The target is the arabinose operon regulatory protein from Pasteurellaceae.

Target sequence: MYKNLSLLSPTYPFDLEFIAGLTQCEKGNYLDSIVDRQQGMHGYMLQLTTFGRGSVFDGKHVFTAHRGQLLLFTPNAVQHYHRHPESQYWHYKWVYFQPNPKWNKWLNWSDMEEKIGRITISDDRYFQEISQLFSKIELELKSSKFFKEDIATSLLEYLLMKCISAEKIEVIPVIDQRILTVCDLILTNLAKNESLEAMAEKVFLSPSRLSHLFKQSLGISLVQWRELQRISESKKLLYFSNISISNIAKSLGYEDSLYFSKIFKKHTGLSPSEFRTLERRKDSEM

Starting binder: MEEIFEKMLKLFPEEVQEKIRKASEEEGKPMEKLLSDAGFQYGPSEEALKKLQELFKKLEEEKRR

Here is the predicted structure of the unmutated complex.
């Protein structure tokens, strides 16, 4: 019972349920002021510094946010920050979203002080990937597309996974490494209908232990999790390509395209054909 | 319209209000854009942000008329 009816949410730019943006603070401009929320906010604020330096107070200490600094302000974390006085600029991309227990597995970062998570991205290629995900979420949320919030939510989930993946720390996986290995195997080839038994063998578990541990770690079964990933990928293929519904289904491991359509409608409320048609009509009208 | 913008401005700290007015005069950016850019970033509370959201909804309704 955790579904937010995002299709019913206002399309106004200040939807406190899910919004994203870019703050380009420059010394003296109208964005060059202190953000000061001593009691924080109800939701999560995820930020990436893209240029310049920020000064952040977490309630105990002040630290500097440099290019590549991810910050995760969890619910009620102090939000007190401004452009670093010695820097001409501070640019950061951000996403604000409501708590969802399904996502807790991606929000438990190892460097968590005073309810603020920190991850530093040093690899420039990885930085560019994450920075582009922030921008894609913002663009999607600000569009007038019919499924913008569904697509933006899928991008947010991917962003959260990419952020915690950038953390090369062996100490903190809330999720057992063997479960992470199974997830990676599934994502590497979504089309493969590998059995529970085969997956369990690859990570040295019995099938029953894998099933239990997977559900305990991720909240849903391995089969259900794979199905969600396939539906998420199919939405992207429907929107960004002209590949036939039948070929999309085959590419994601569905032998029967009618069955694929049933599952897609179960998850989205529309058939794949209806989803593609509606998204393209709305996009071309805007 | 101008009245709605003044209501929106008063939801921000006074320092931010002055910076927004200055940017409107010097950079020629529409007040609506400046207020949107500053909105979520500088709201002092969730109550202020909800009021700002309400005022943007009113602004959009008036534009359709």
């Amino acid at each position: 019972m955790y579904k937010n009816l995002s299709l019913l949410s206002p399309t106004y730019p200040f939807d406190l349920e899910f919004i994203a943006g870019l703050t380009q603070c420059e010394k003296g401009n109208y964005l060059d002021s202190i953000v000061d929320r001593q009691q924080g906010m109800h939701g999560y604020m995820l930020q990436l510094t893209t240029f310049g330096r920020g000064s952040v107070f977490d309630g105990k200490h002040v630290f500097t946010a440099h290019r590549g600094q991810l910050l995760l302000f969890t619910p009620n974390a102090v939000q007190h920050y401004h452009r670093h006085p010695e820097s001409q600029y501070w640019h950061y991309k951000w996403v604000y979203f409501q708590p969802n227990p399904k996502w807790n597995k991606w929000l438990n970062w190892s460097d968590m002080e005073e309810k603020i998570g920190r991850i530093t991205i040093s690899d420039d290629r990885y930085f560019q990937e994450i920075s582009q995900l922030f921008s894609k979420i913002e663009l999607e949320l600000k569009s007038s597309k019919f499924f913008k919030e569904d697509i933006a939510t899928s991008l947010l989930e991917y962003l959260l996974m990419k952020c915690i993946s950038a953390e090369k720390i062996e100490v903190i996986p809330v999720i057992d490494q063997r479960i992470l290995t199974v997830c990676d195997l599934i994502l590497t080839n979504l089309a493969k209908n590998e059995s529970l038994e085969a997956m369990a063998e690859k990570v040295f578990l019995s099938p029953s232990r894998l099933s239990h541990l997977f559900k305990q770690s991720l909240g849903i079964s391995l089969v259900q999790w794979r199905e969600l990933q396939r539906i998420s990928e199919s939405k992207k293929l429907l929107y960004f390509s002209n590949i036939s519904i039948s070929n999309i289904a085959k590419s994601l491991g569905y032998e029967d395209s009618l069955y694929f359509s049933k599952i897609f409608k179960k998850h989205t409320g529309l058939s794949p054909s209806e989803f593609r048609t509606l998204e393209r009509r709305k996009d071309s009208e805007m | 319209m101008e009245e709605i913008f003044e209501k929106m401005l008063k939801l921000f700290p006074e320092e931010v209000q002055e910076k927004i007015r200055k940017a409107s005069e010097e950079e020629g950016k529409p007040m609506e854009k400046l207020l949107s850019d500053a909105g979520f970033q500088y709201g002092p509370s969730e109550e202020a942000l909800k009021k700002l959201q309400e005022l943007f909804k009113k602004l959009e309704e008036e534009k359709r008329r």

Every structure and every effect on binding described here comes from computation rather than measurement.

## Variant 1: Phe56Val

We begin in the binder's fourth helix with Phe56Val, replacing a ring that rests against target Tyr12. Predicted affinity falls, and the starting design remains the incumbent. The variant has no reliably predicted placement on the target. Perhaps valine, shorter and less suited to a helix, cannot stand in for the ring.

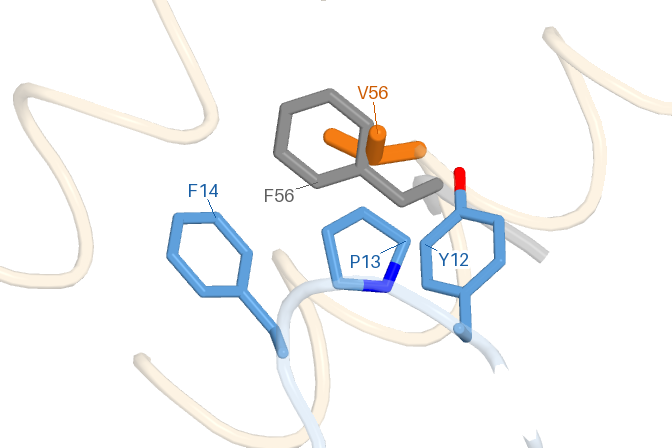
Phe56Val, with the old side chain in gray, the new one in orange, and target Tyr12, Pro13 and Phe14 in blue. Dashes in these pictures mark polar contacts in a single prediction; a bond that most other predictions lack is treated as absent in the text.

## Variant 2: Val16Leu and Tyr42Trp

Val16Leu alters a second-helix residue that grazes target Ser33. Tyr42Trp, in the third helix, replaces a tyrosine that hydrogen-bonds to the target backbone from Leu31 to Ser33 and lies against Ile34 and Val35. Together they are expected to hurt, and we keep neither. No dependable complex emerges. Tryptophan may be too bulky here, but either change could be responsible.

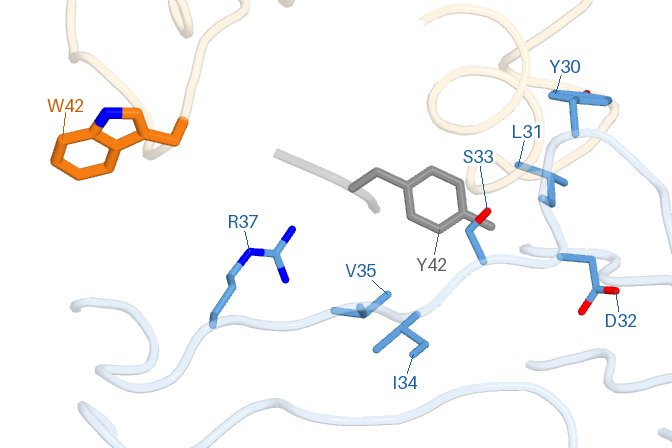
Tyr42Trp beside target Tyr30 through Val35.

## Variant 3: Ser36Glu

Ser36Glu puts a negative charge on the third helix, where the serine has no consistent target contact. The change is computed to be unfavorable, so serine stays. The binder's placement becomes uncertain, and the contacts do not explain why.

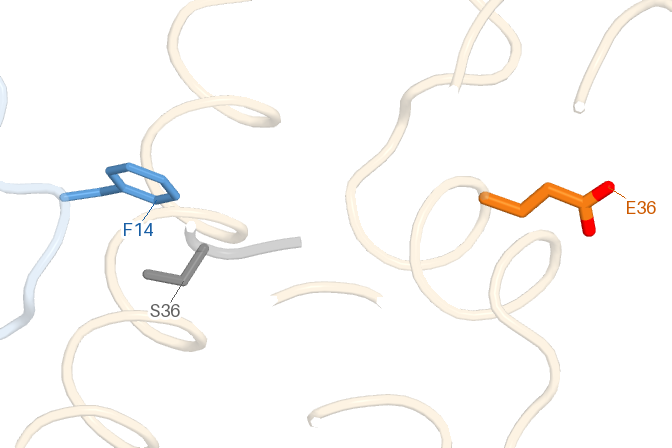
Ser36Glu with target Phe14.

## Variant 4: Glu15Leu and Leu35Pro

Glu15Leu removes a second-helix charge that skims target Asp32 and Ser33, while Leu35Pro replaces a third-helix residue with no lasting target contact. This variant is predicted to bind more weakly and is set aside. It finds no clear binding arrangement. Proline could be disrupting the helix, though its effect is not isolated.

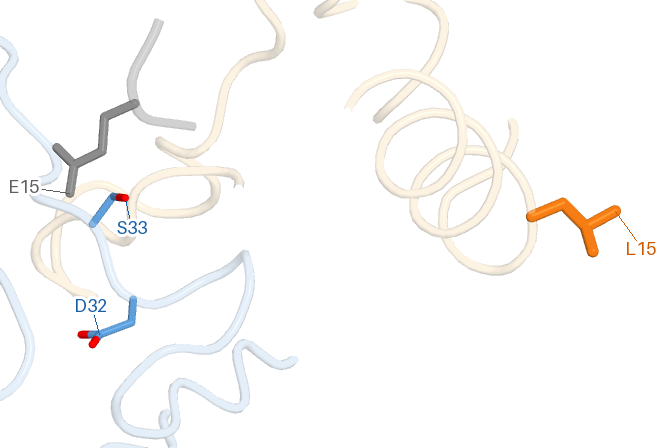
Glu15Leu near target Asp32 and Ser33.

## Variant 5: Leu52Met

Back in the fourth helix, Leu52Met changes a residue that leans on target Phe14. Predicted affinity rises sharply, making this the incumbent.

Methionine still touches Phe14. Elsewhere, binder Gln41 trades a hydrogen bond to target Thr23 for one to Tyr81 and gains contact with Trp94, while binder Gln53 gains a hydrogen bond to the backbone of target Leu16. The flexible, unbranched methionine may let the whole interface settle more comfortably.

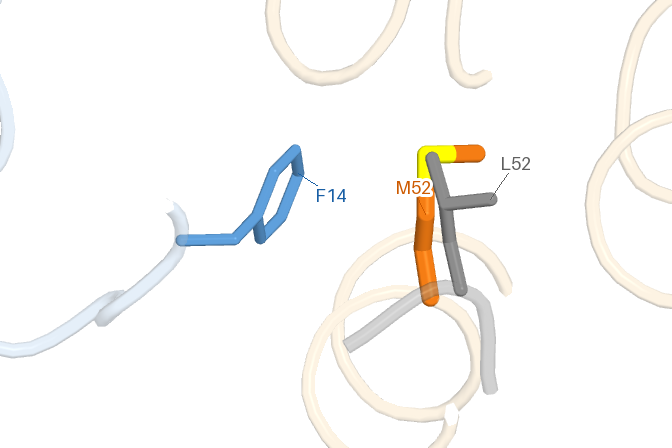
Leu52Met beside target Phe14.

## Variant 6: Tyr42Phe

Tyr42Phe removes just a hydroxyl. In the incumbent, this tyrosine hydrogen-bonds to the backbone of target Leu31 and lies against Leu31, Ser33, Ile34 and Val35. The change is predicted to be strongly deleterious, so we retain tyrosine. There is no trustworthy placement to inspect, but the result suggests that the hydrogen bond matters and a ring alone is insufficient.

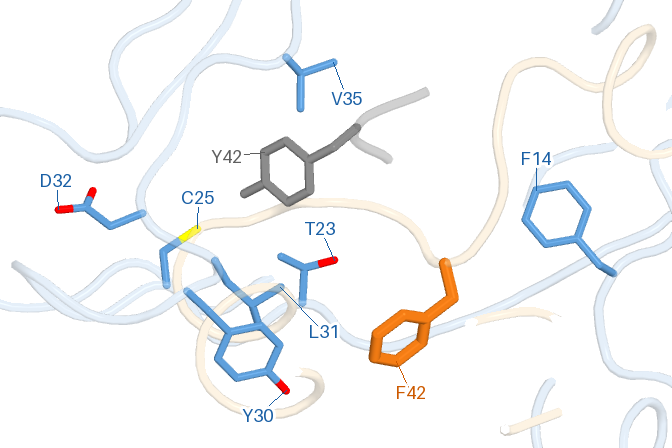
Tyr42Phe among target residues including Tyr30, Leu31, Asp32 and Val35.

## Variant 7: Gly39Ala

Gly39Ala adds a methyl group in the third helix, where glycine only brushes target Phe14. This is expected to help, and it joins Met52 in the incumbent. Alanine now sits against Phe14. It probably fills a little hydrophobic space, and may also steady the helix.

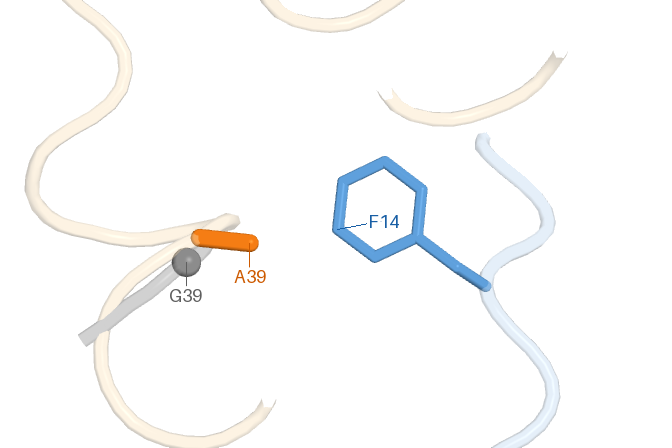
Gly39Ala next to target Phe14.

## Variant 8: Phe40Gly

Next door, Phe40Gly removes a ring nestled among target Phe14, Leu16, Ile19, Met41, Met45, Trp94 and Tyr96. The residue's backbone also hydrogen-bonds to target Arg37. Predicted affinity falls steeply, and the incumbent stands. The variant has no convincing bound position, most likely because glycine leaves this hydrophobic pocket empty and loosens the helix.

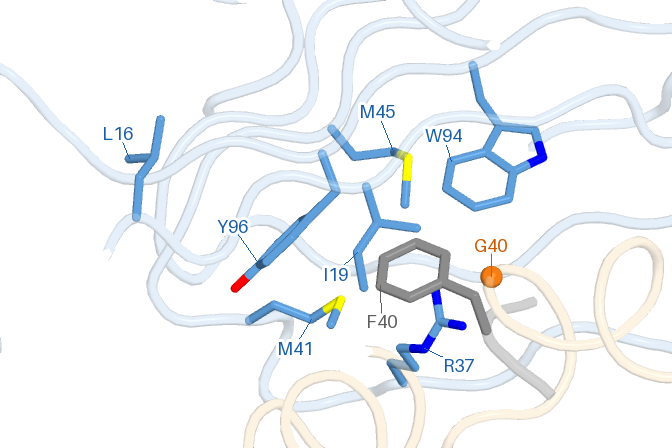
Phe40Gly amid target residues including Ile19, Met45, Trp94 and Tyr96.

## Variant 9: Gln53Trp

Gln53Trp replaces a fourth-helix glutamine that touches target Phe14 and hydrogen-bonds to the backbone of Leu16. The change is computed to be highly unfavorable and is dropped.

The binder shifts, leaving tryptophan only glancing contact with target Leu8, Thr11 and Asp15. Binder Phe40 and Leu49 both lose target Phe14. Apparently the large ring cannot fit where glutamine makes its hydrogen bond.

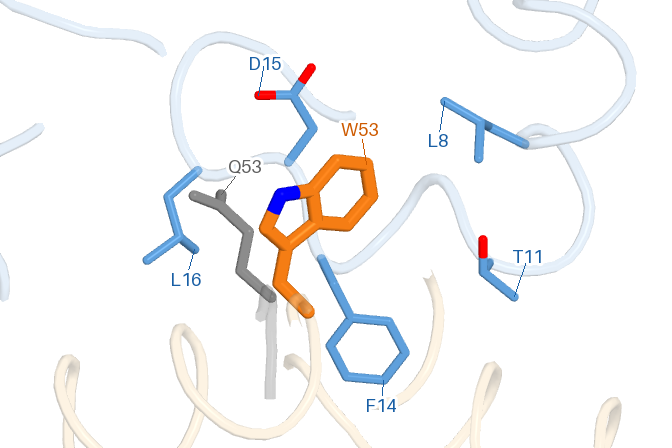
Gln53Trp with target Leu8, Thr11, Phe14, Asp15 and Leu16.

## Variant 10: Asp37Asn and Tyr42His

Asp37Asn neutralizes a third-helix residue that touches and hydrogen-bonds to target Tyr30. Tyr42His revisits the ring bonded to the backbone of target Leu31. The pair is predicted to be neutral, and we keep the incumbent.

Both hydrogen bonds survive, although asparagine loses the packing against target Tyr30, and histidine loses Ile34 and Val35. Seen alongside Tyr42Phe, this suggests that position 42 needs a hydrogen-bonding group of suitable size and geometry, which tryptophan may not offer.

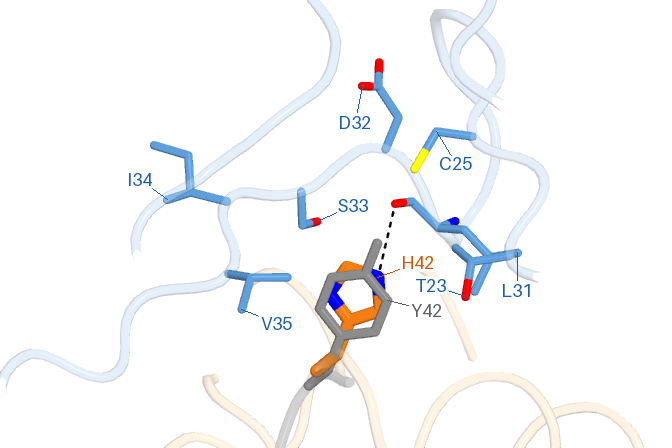
Tyr42His alongside target Leu31 through Val35.

## Variant 11: Gly43Ala and Lys50Arg

Gly43Ala changes a loop residue whose backbone hydrogen-bonds to target Arg37, and Lys50Arg changes a fourth-helix residue that grazes target Leu16. This variant is predicted to bind more tightly, so both changes enter the incumbent.

Contacts at both positions stay the same and leave the gain unexplained. Alanine might stiffen the loop, but we cannot credit either change alone.

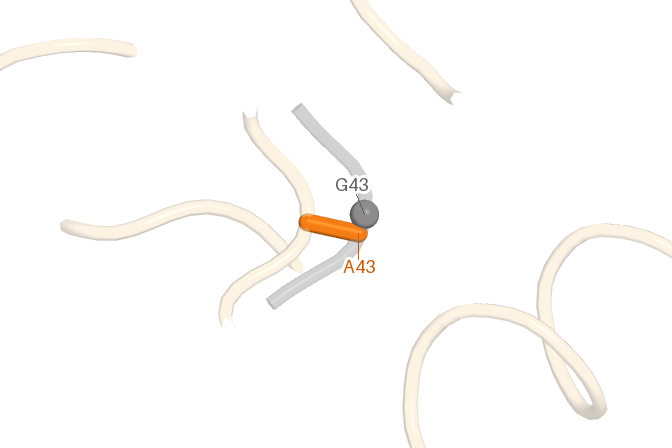
Gly43Ala, with no target residue near enough to be drawn.

## Variant 12: Phe40Met

With Phe40Met we return to the ring in the pocket around target Ile19, Trp94 and Tyr96. Predicted affinity is essentially unchanged, and phenylalanine stays. Methionine reaches the same pocket residues and preserves the backbone bond to target Arg37. The pocket seems to need hydrophobic bulk, whether aromatic or not.

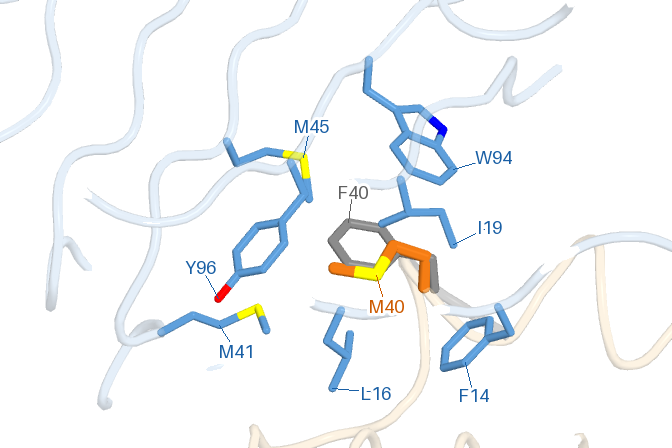
Phe40Met among target residues including Phe14, Ile19, Trp94 and Tyr96.

## Variant 13: Ser45Thr

Ser45Thr enlarges a loop residue in faint contact with target Arg37. It is expected to make little difference and is not carried forward. Threonine's contact is equally faint, so the added methyl presumably finds little to do.

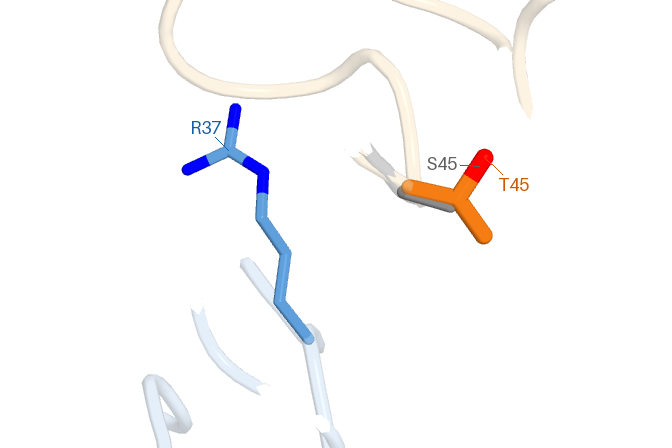
Ser45Thr near target Arg37.

## Variant 14: Glu46Met and Phe56Leu

Both changes lie in the fourth helix. Glu46Met replaces a glutamate that rests against target Met41 and His42 and hydrogen-bonds to the histidine's backbone and side chain. Phe56Leu replaces a ring that now lies on target Phe14. The combination is expected to hurt badly, and the incumbent holds.

Methionine touches target Leu16 and Met41 but loses His42, and leucine merely brushes target Leu8. Binder Ala39 and Met52 also lose target Phe14, and binder Leu49 loses target Met41. Missing hydrogen bonds, looser packing or both could be responsible.

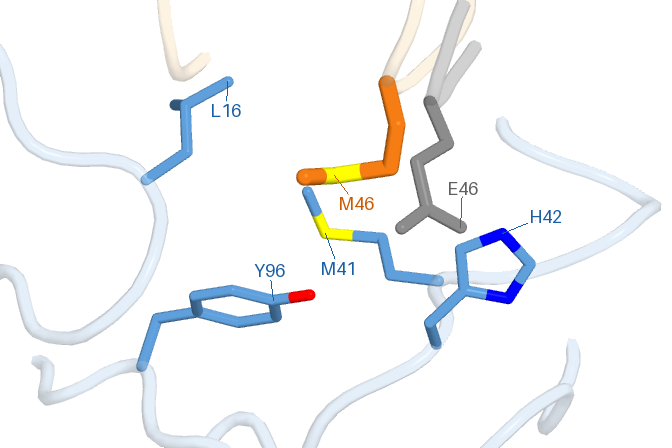
Glu46Met with target Leu16, Met41, His42 and Tyr96.

## Variant 15: Ser36Glu and Leu49Ile

Ser36Glu returns, now at a serine touching target Tyr12. It comes with Leu49Ile, at a fourth-helix leucine contacting target Phe14, Leu16 and Met41. The variant is predicted to bind far more weakly, and neither change is kept.

Glutamate contacts target Pro13 instead. Isoleucine loses target Phe14, as do binder Phe40 and Met52, and binder Gln53 loses its bond to target Leu16. Isoleucine's branching may disturb this cluster, but Ser36Glu alone is unfavorable in the starting design and may contribute.

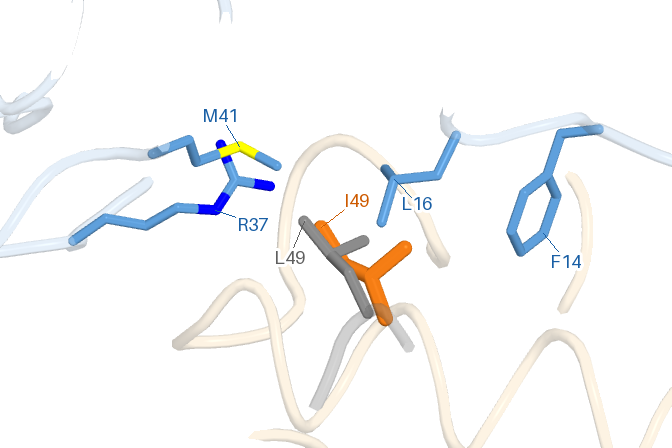
Leu49Ile beside target Phe14, Leu16, Arg37 and Met41.

## What this target wants

The best design carries Gly39Ala, Gly43Ala, Lys50Arg and Leu52Met. Its interface is confidently modelled, and it is predicted to bind far more tightly than the start.

Final binder: MEEIFEKMLKLFPEEVQEKIRKASEEEGKPMEKLLSDAAFQYAPSEEALRKMQELFKKLEEEKRR

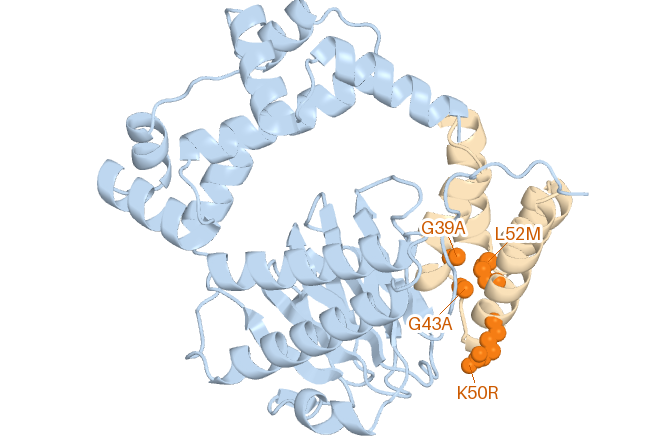
The final complex, with the target in pale blue, the binder in pale orange and the changed side chains as orange spheres.

The predictions favor a large hydrophobic side chain at binder position 40, phenylalanine or methionine, to fill the pocket by target Trp94 and Tyr96. They also favor close packing around target Phe14, supplied by binder Ala39, Phe40, Leu49, Met52, Gln53 and Phe56. Several of the steepest predicted losses come with this cluster loosening.

Around that core, the favored design makes hydrogen bonds. Binder position 42 reaches the backbone of target Leu31 with tyrosine, or with histidine when paired with Asn37. Binder Asp37 bonds to target Tyr30, binder Gln41 to target Tyr81 and Tyr92, binder Glu46 to target His42, and binder Gln53 to the backbone of target Leu16. The binder's backbone at 40, 41 and 43 holds target Arg37. Binder Ala43 and Arg50 are supported only as a pair.

In the binder, the predictions argue against glycine at 40, phenylalanine at 42, tryptophan at 53, valine at 56 and glutamate at 36. Proline at 35, tryptophan at 42, methionine at 46, isoleucine at 49 and leucine at 56 deserve caution too, though each appears only alongside another change.